Interviewer: The target is an auto-transporter adhesin head GIN domain-containing protein.

Target sequence: MLCIKGGASMTICNDTLHCGSDFTRQYIIEGEHDFTGATAVMKIRTKNDVALVSAACSVAKNVVTAKIPGNVSLAISRRYQSARYDVFIQKPDEYSYKIIMGDMQIVQEESLH

Starting binder: SIFDYITIPELVELLLNILEKAVEEGTKEAISEALNIVSELTYAYYKALPDKQEEFIDKYEKVNKERFGDLFPFYYIRVLELDKDGNVIGAN

In silico complex, binder last:
């Protein structure tokens, strides 16, 4: 997975969601930053704005942990094979900041339906 | 592409003016919205003109630092892929 500097205060990384498998990512904010108390949001949508899934996000210091259980992604309609995602982080009383975005390839399962 | 009609200095100026107007408005909602707009336009630019990416980043970082100091820092993100037991099975 290749990630590049976005030039607009965010990173661009393309990723892949395998439906039916647990999806876990840690988004580590370089530089030993402390985002304790912040909230994070990760959503996956088609380019036509169809909501596919949201990850369960938690923040510990400089790490956002994002999880999508396989039983949740299994419910994504098989017609969808390409999406986009982003992750936002927001400290209390601060701006909401898009830290990462990219394409999300959706790989549908063959054995679990 | 509409990006064929704009130079990198012009695009950077446009993007940073969007941020500057939001800072002048001064609400967290305005700044959050402006940051998202700038991010989406940057992503669209890279998709349309991938060979311009490095030149754009160099210019953006310089002018962003000059205009805003550290108000809008770049956060480089390391991405780890974990299995169900928490073991790292991939990284960027």
């Amino acid at each position: 997975m290749l990630c590049i500097k976005g030039g607009a205060s965010m990173t661009i990384c393309n990723d892949t969601l395998h439906c039916g498998s647990d999806f876990t990512r840690q988004y580590i904010i370089e530089g030993e930053h402390d985002f304790t108390g912040a909230t994070a949001v990760m959503k996956i949508r088609t380019k036509n704005d169809v909501a596919l899934v949201s990850a369960a996000c938690s923040v510990a210091k400089n790490v956002v942990t994002a999880k999508i259980p396989g039983n949740v992604s299994l419910a994504i309609s098989r017609r969808y094979q390409s999406a986009r995602y982003d992750v936002f982080i927001q400290k209390p009383d601060e701006y909401s900041y898009k830290i990462i975005m990219g394409d999300m390839q959706i790989v549908q399962e063959e054995s679990l339906h | 592409s509409i990006f064929d009609y704009i130079t990198i200095p012009e695009l950077v100026e446009l993007l940073l003016n969007i941020l500057e107007k939001a800072v002048e408005e001064g609400t967290k909602e305005a700044i959050s919205e402006a940051l998202n707009i700038v991010s989406e336009l940057t992503y669209a630019y890279y998709k349309a003109l991938p060979d311009k990416q490095e030149e754009f980043i160099d210019k953006y970082e310089k002018v962003n630092k000059e205009r805003f100091g550290d108000l809008f820092p770049f956060y480089y993100i390391r991405v780890l892929e974990l299995d169900k037991d928490g073991n790292v099975i991939g990284a960027n």

Designer: All structures and binding outcomes here are computed, not measured.

Interviewer: The first mutant has K28→Y and E61→M. Binder K28 rests on target Y95, and binder E61 forms a salt bridge with target K5. What happens?

Designer: Predicted affinity falls, so the start remains the template. Y28 only grazes target K5 and M61 has no steady partner. Losing the charge pair may contribute.

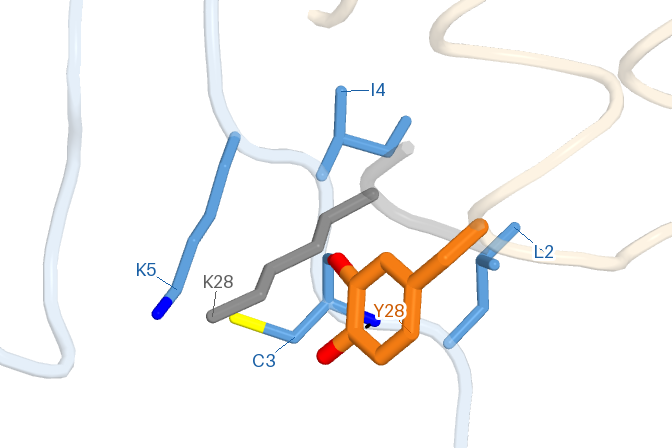
K28→Y near target C3, I4 and K5, with the old side chain gray, the new one orange and the target blue. These views use one predicted model apiece and draw its polar contacts as dashes; the description keeps to bonds found in a majority of the models.

Interviewer: What about N64→F, Y76→Q and V79→R? N64 has no steady contact, Y76 lies against target E30, and V79 against target M1 and Y27.

Designer: That mutant is inferior by the score. F64 reaches target A8 and Q76 keeps its backbone bond to E30. R79 pairs with target D15 but sits near target R25, whose like charge may offset the gain.

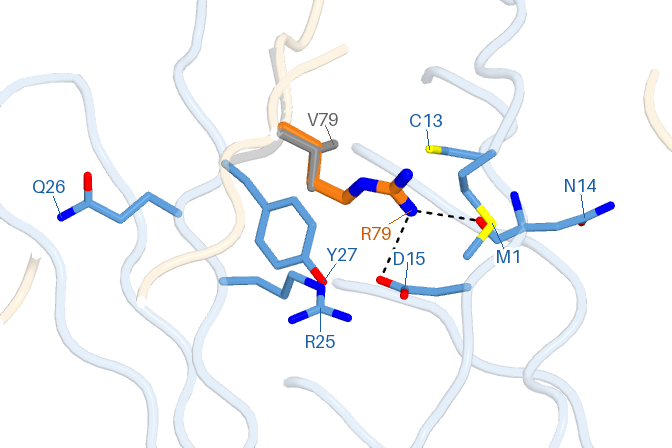
V79→R with target M1, D15, R25 and Y27.

Interviewer: Consider Y43→M, Y75→I and V79→Y. Y43 hydrogen-bonds to target D103, Y75 lies among target I29, H33, F35 and Y97, and V79 touches target M1 and Y27.

Designer: They are predicted to be very harmful. M43 loses D103, and I75 loses H33 and F35. Y79 touches more of the target, but apparently cannot compensate.

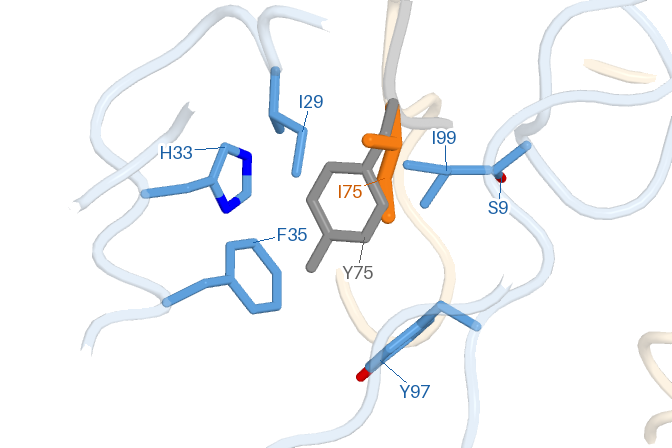
Y75→I with target I29, H33, F35 and Y97.

Interviewer: And N36→F with I77→K? N36 hydrogen-bonds to target K98, while I77 nestles among target Y27, I29, I99 and I100.

Designer: I expect a much weaker binder, and no reliable pose emerges. Burying a charge in that hydrophobic pocket is a plausible cause, though F36 also removes a polar side chain.

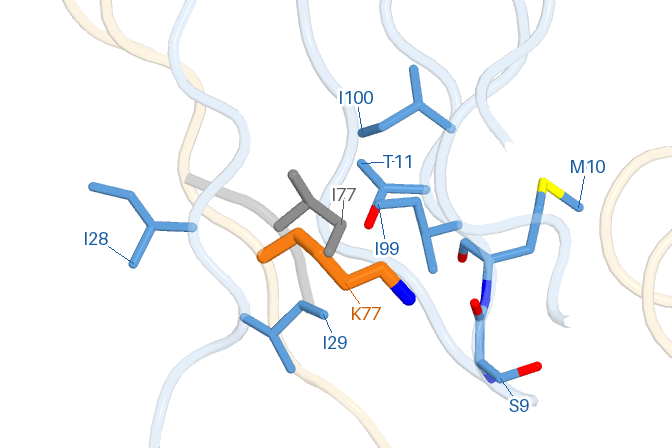
I77→K with target I29, I99 and I100.

Interviewer: Next come P9→D, E40→D, F72→L and F74→L. P9 has no steady contact, and E40 pairs with target R84 and K98 near target D86. F72's backbone bonds to target S9, and F74 touches target K5, S9 and M10.

Designer: These are predicted to stabilize the complex, and become the template. D9 stays unengaged, L72 meets target Y95, and L74 target A8. The shorter D40 keeps K98 without crowding D86, which may ease repulsion, but no change is isolated.

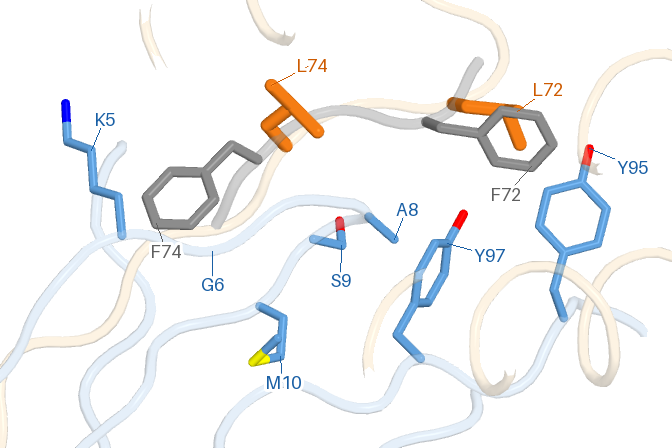
F74→L and F72→L with target A8, S9, M10 and Y95.

Interviewer: How do S32→Y, N36→D, Y75→L and Y76→R fare? S32 and N36 hydrogen-bond to target S96 and K98. Y75's contacts include target H33 and F35, and Y76 touches target K5.

Designer: Predicted affinity drops sharply. D36 gains a salt bridge with K98, but Y32 loses its hydrogen bond, L75 leaves H33 and F35, and R76 leaves K5. Together those losses probably outweigh the bridge.

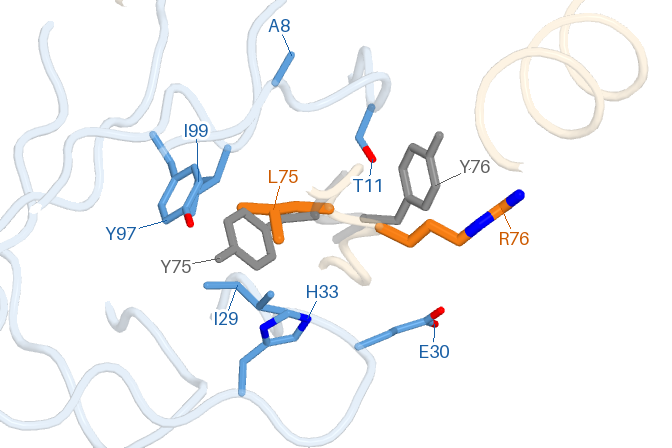
Y75→L and Y76→R with target I29, E30, H33 and Y97.

Interviewer: Take S39→P, L71→W, Y75→P and L82→N. S39 touches target M10, L71 brushes target Y95, Y75's backbone bonds to target S9, and L82 lies on target T24 and Q26.

Designer: The mutant is far inferior by the score, with no trustworthy placement. Proline lacks a backbone NH, so it could disrupt both the helix at 39 and the loop at 75.

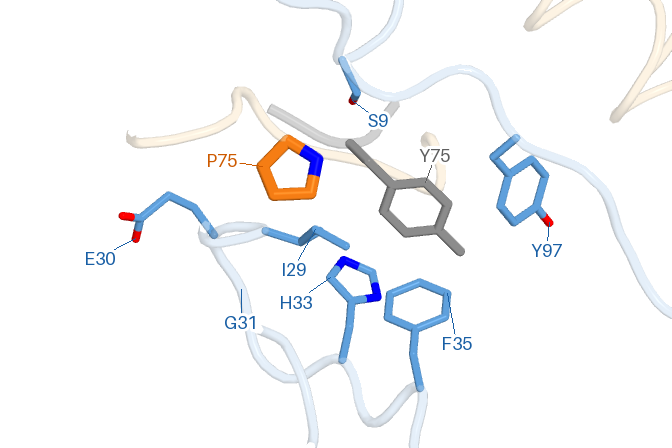
Y75→P with target S9, I29, H33 and F35.

Interviewer: What of Y60→K, I77→L and L80→M? Y60 covers target G7 and A8, I77 fills its hydrophobic pocket, and L80 rests on target I28.

Designer: They are predicted to destabilize the complex greatly. M80 keeps its contacts, but K60 disengages and L77 stops packing against target T11, Y27 and I28. The pocket may need isoleucine's shape as well as its hydrophobicity.

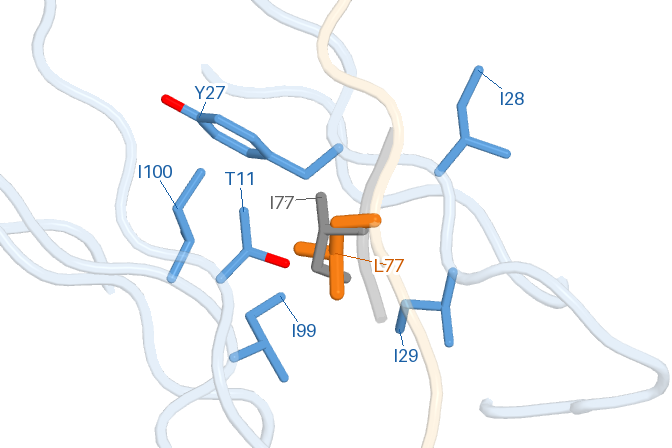
I77→L with target T11, Y27, I29 and I99.

Interviewer: Suppose we take K28→M, S39→T, K47→L and L71→F. The lysines pair with target D93 and D103 respectively, S39 touches target M10, and L71 skims target Y95.

Designer: That is expected to be a far weaker binder. Both salt bridges vanish, T39 shifts to target K98, and F71 finds no partner. Binder N36 also loses its bond to K98, so weakened polar pairing may be responsible.

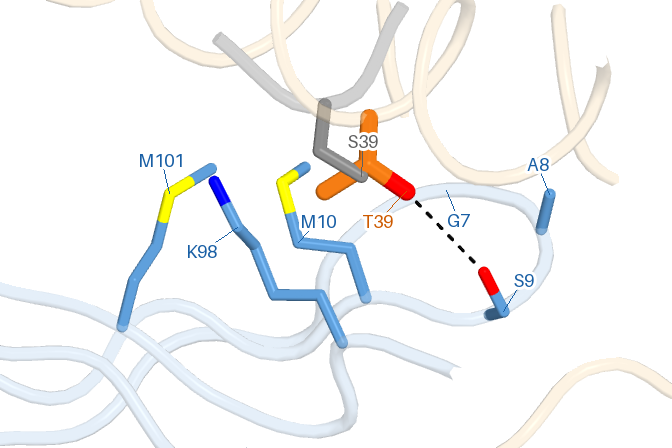
S39→T with target M10, K98 and M101.

Interviewer: And S39→W, I77→Y and L82→T? These sit at target M10, in the pocket by target I99, and along target T24 and Q26.

Designer: The combination is predicted to be severely harmful, and its pose is uncertain. Large rings at 39 and 77 may simply not fit.

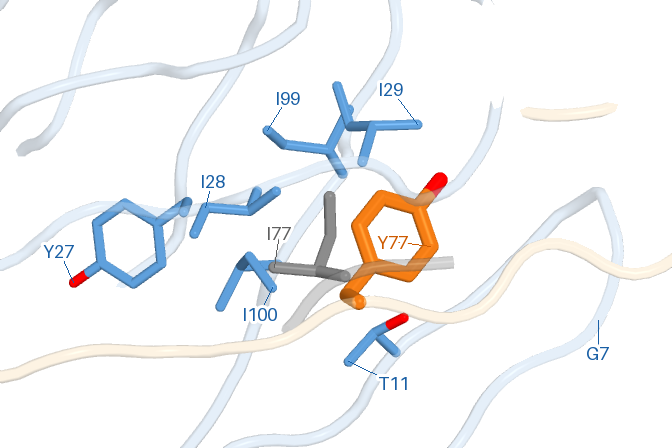
I77→Y with target Y27, I29, I99 and I100.

Interviewer: How about K28→E, Q53→L and Y76→F? K28 pairs with target D93, Q53 touches target I4, and Y76 touches target K5.

Designer: Predicted affinity falls steeply, leaving no dependable pose. E28 could be repelled by target D93 and E94, but there are no contacts to confirm that.

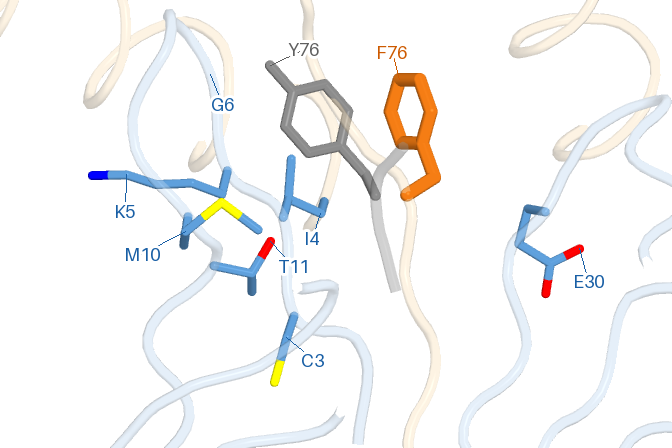
Y76→F with target K5, T11 and E30.

Interviewer: Now I57→N, R78→M and E81→W. I57 lies on target K5 and G6, R78 pairs backbones with target I28, and E81 forms a salt bridge with target R25.

Designer: By the score it is much inferior, and the model cannot place it confidently. Giving up both hydrophobic packing and a charge pair is one possible explanation.

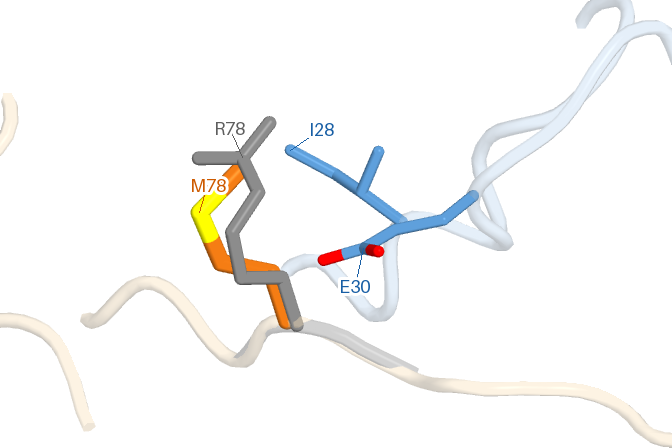
R78→M with target I28 and E30.

Interviewer: What do Q53→Y and Y75→E do? Q53 touches target I4, and Y75 touches target S9, I29, H33, F35 and Y97.

Designer: They are predicted to be helpful, and both enter the template. Y53 spans target I4 and I12 and hydrogen-bonds to the backbone of target K5. E75 gives up hydrophobic packing but hydrogen-bonds to H33. Either new bond could matter.

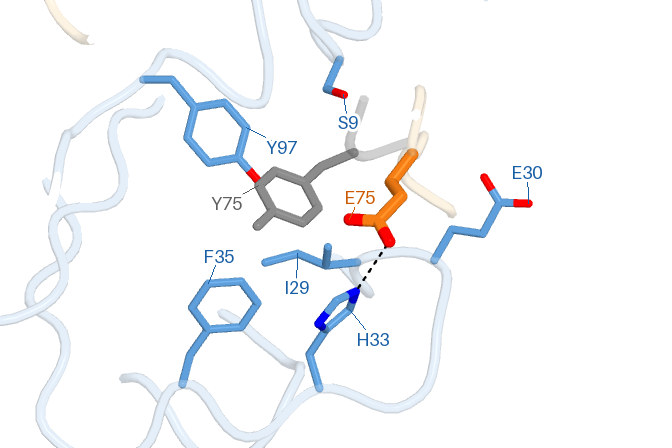
Y75→E with target S9, H33 and F35.

Interviewer: Then Y43→F and Y76→F? Y43 hydrogen-bonds to target D103, and Y76 to target G6 and E30.

Designer: The pair is predicted to be harmless but no real gain, so the template stays. F43 still covers target I12, M101 and G102, and F76 retains backbone pairing with E30. Both hydroxyls seem dispensable here.

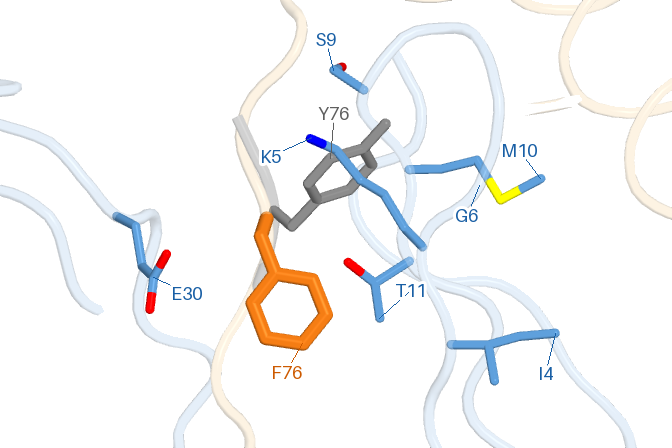
Y76→F with target K5, G6, T11 and E30.

Interviewer: What if Y76→F comes with D40→E? D40 pairs with target K98, and Y76 has those bonds to G6 and E30.

Designer: This is predicted to destabilize the complex strongly. E40 keeps K98 but again approaches target D86, while F76 loses E30 and moves toward target C3 and I4. Since F76 was just tolerated, I suspect the longer acid.

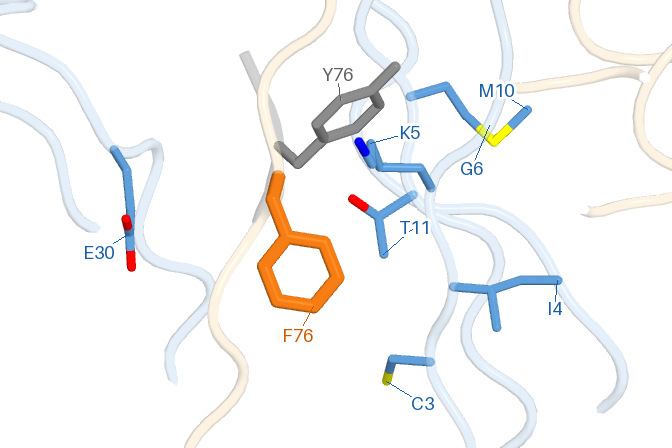
Y76→F with target C3, I4, K5 and E30.

Interviewer: Consider Y76→W and L80→D. Y76 touches target K5 and M10, and L80 packs against target I28 while pairing backbones with target Q26.

Designer: Predicted affinity is about unchanged, and neither is kept. W76 preserves the bonds to target G6 and E30. D80 loses I28 but keeps Q26, suggesting that the backbone matters most there.

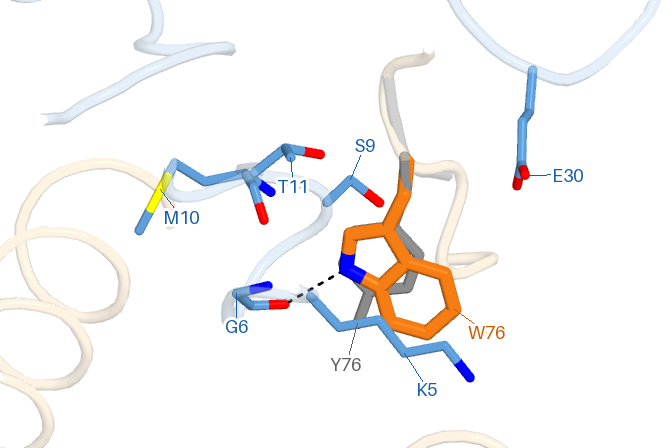
Y76→W with target K5, G6, M10 and E30.

Interviewer: And K28→P, Y43→F and K59→I? K28 touches target D93, E94 and Y95, Y43 bonds to target D103, and K59 has no steady contact.

Designer: This is expected to be a stronger binder, and becomes the template. P28 keeps only E94, F43 adds target R84, and I59 makes no steady contact. Binder N36 gains bonds to the backbone of target S96 and K98, but the previous mutant gained those too, so the contacts leave the improvement unexplained.

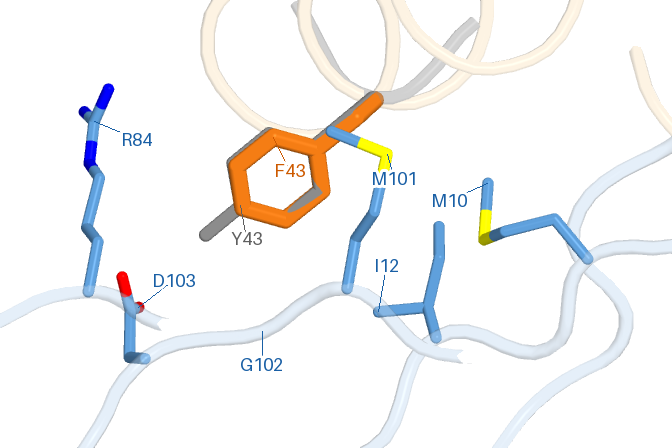
Y43→F with target I12, R84, M101 and D103.

Interviewer: What about S32→H, E75→L and L82→Y? S32 hydrogen-bonds to target S96, E75 to target A8, T11 and H33, and L82 lies along target T24 and Q26.

Designer: The mutant is far inferior by the score. Y82 adds a bond to Q26, but H32 loses S96, and L75 trades its hydrogen bonds for hydrophobic packing. Those lost bonds may be the cost.

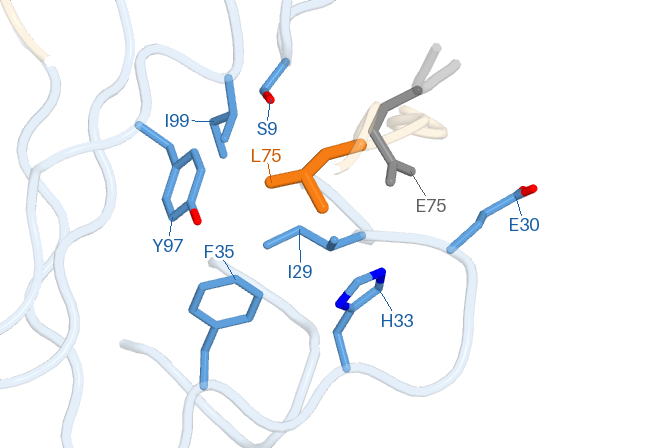
E75→L with target S9, I29, H33 and Y97.

Interviewer: Take P28→L, E29→D, L35→F and V79→A. P28 touches target E94, E29 has no steady partner, L35 touches target Y97, and V79 touches target M1, C13 and Y27.

Designer: They are predicted to be harmful, so the template stands. L28 keeps E94, D29 grazes it, and F35 adds target A8. A79 loses C13, and binder E75 loses its backbone bonds to target A8 and T11, which may loosen the loop.

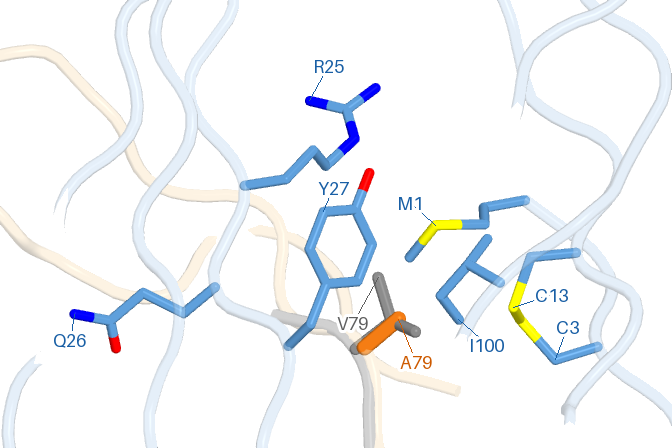
V79→A with target M1, C13 and Y27.

Interviewer: Which design is best overall?

Designer: The one carrying P9→D, K28→P, E40→D, Y43→F, Q53→Y, K59→I, F72→L, F74→L and Y75→E. It is expected to be a much stronger binder than the start, and its modelled interface is confident.

Final binder: SIFDYITIDELVELLLNILEKAVEEGTPEAISEALNIVSDLTFAYYKALPDKYEEFIDIYEKVNKERFGDLLPLEYIRVLELDKDGNVIGAN

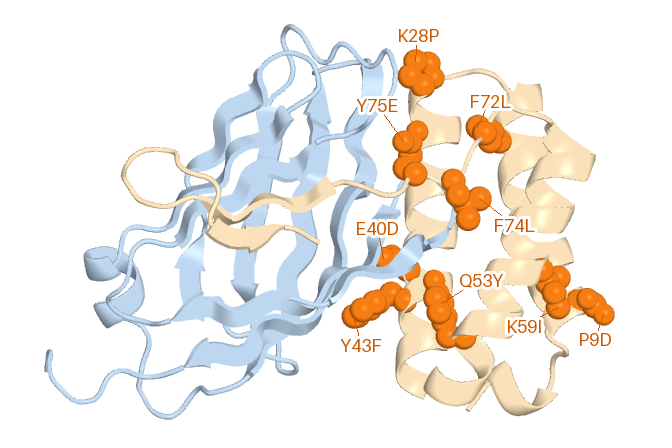
The whole final complex, with the target pale blue, the binder pale orange and the changed side chains as orange spheres.

Interviewer: What does this target want from a binder?

Designer: Changes came in groups, so single-position preferences are inferences. The predictions favor a strand at binder 78 to 82 pairing with target T24, Q26 and I28, with isoleucine at 77 in the neighboring hydrophobic pocket and valine at 79. In the loop, they favor glutamate at 75 for target H33 and tolerate different aromatics at 76.

On the helices, they favor aromatics at 43, 53 and 60, over target I12, I4 and G7, and small polar residues at 32, 36 and 39. The best design keeps salt bridges from binder D40, K47, E61 and E81 to target K98, D103, K5 and R25 respectively. The predictions argue against replacing I77, bulk at 32 or 39, proline at 39, aliphatic residues at 75, and a longer acid at 40 near target D86.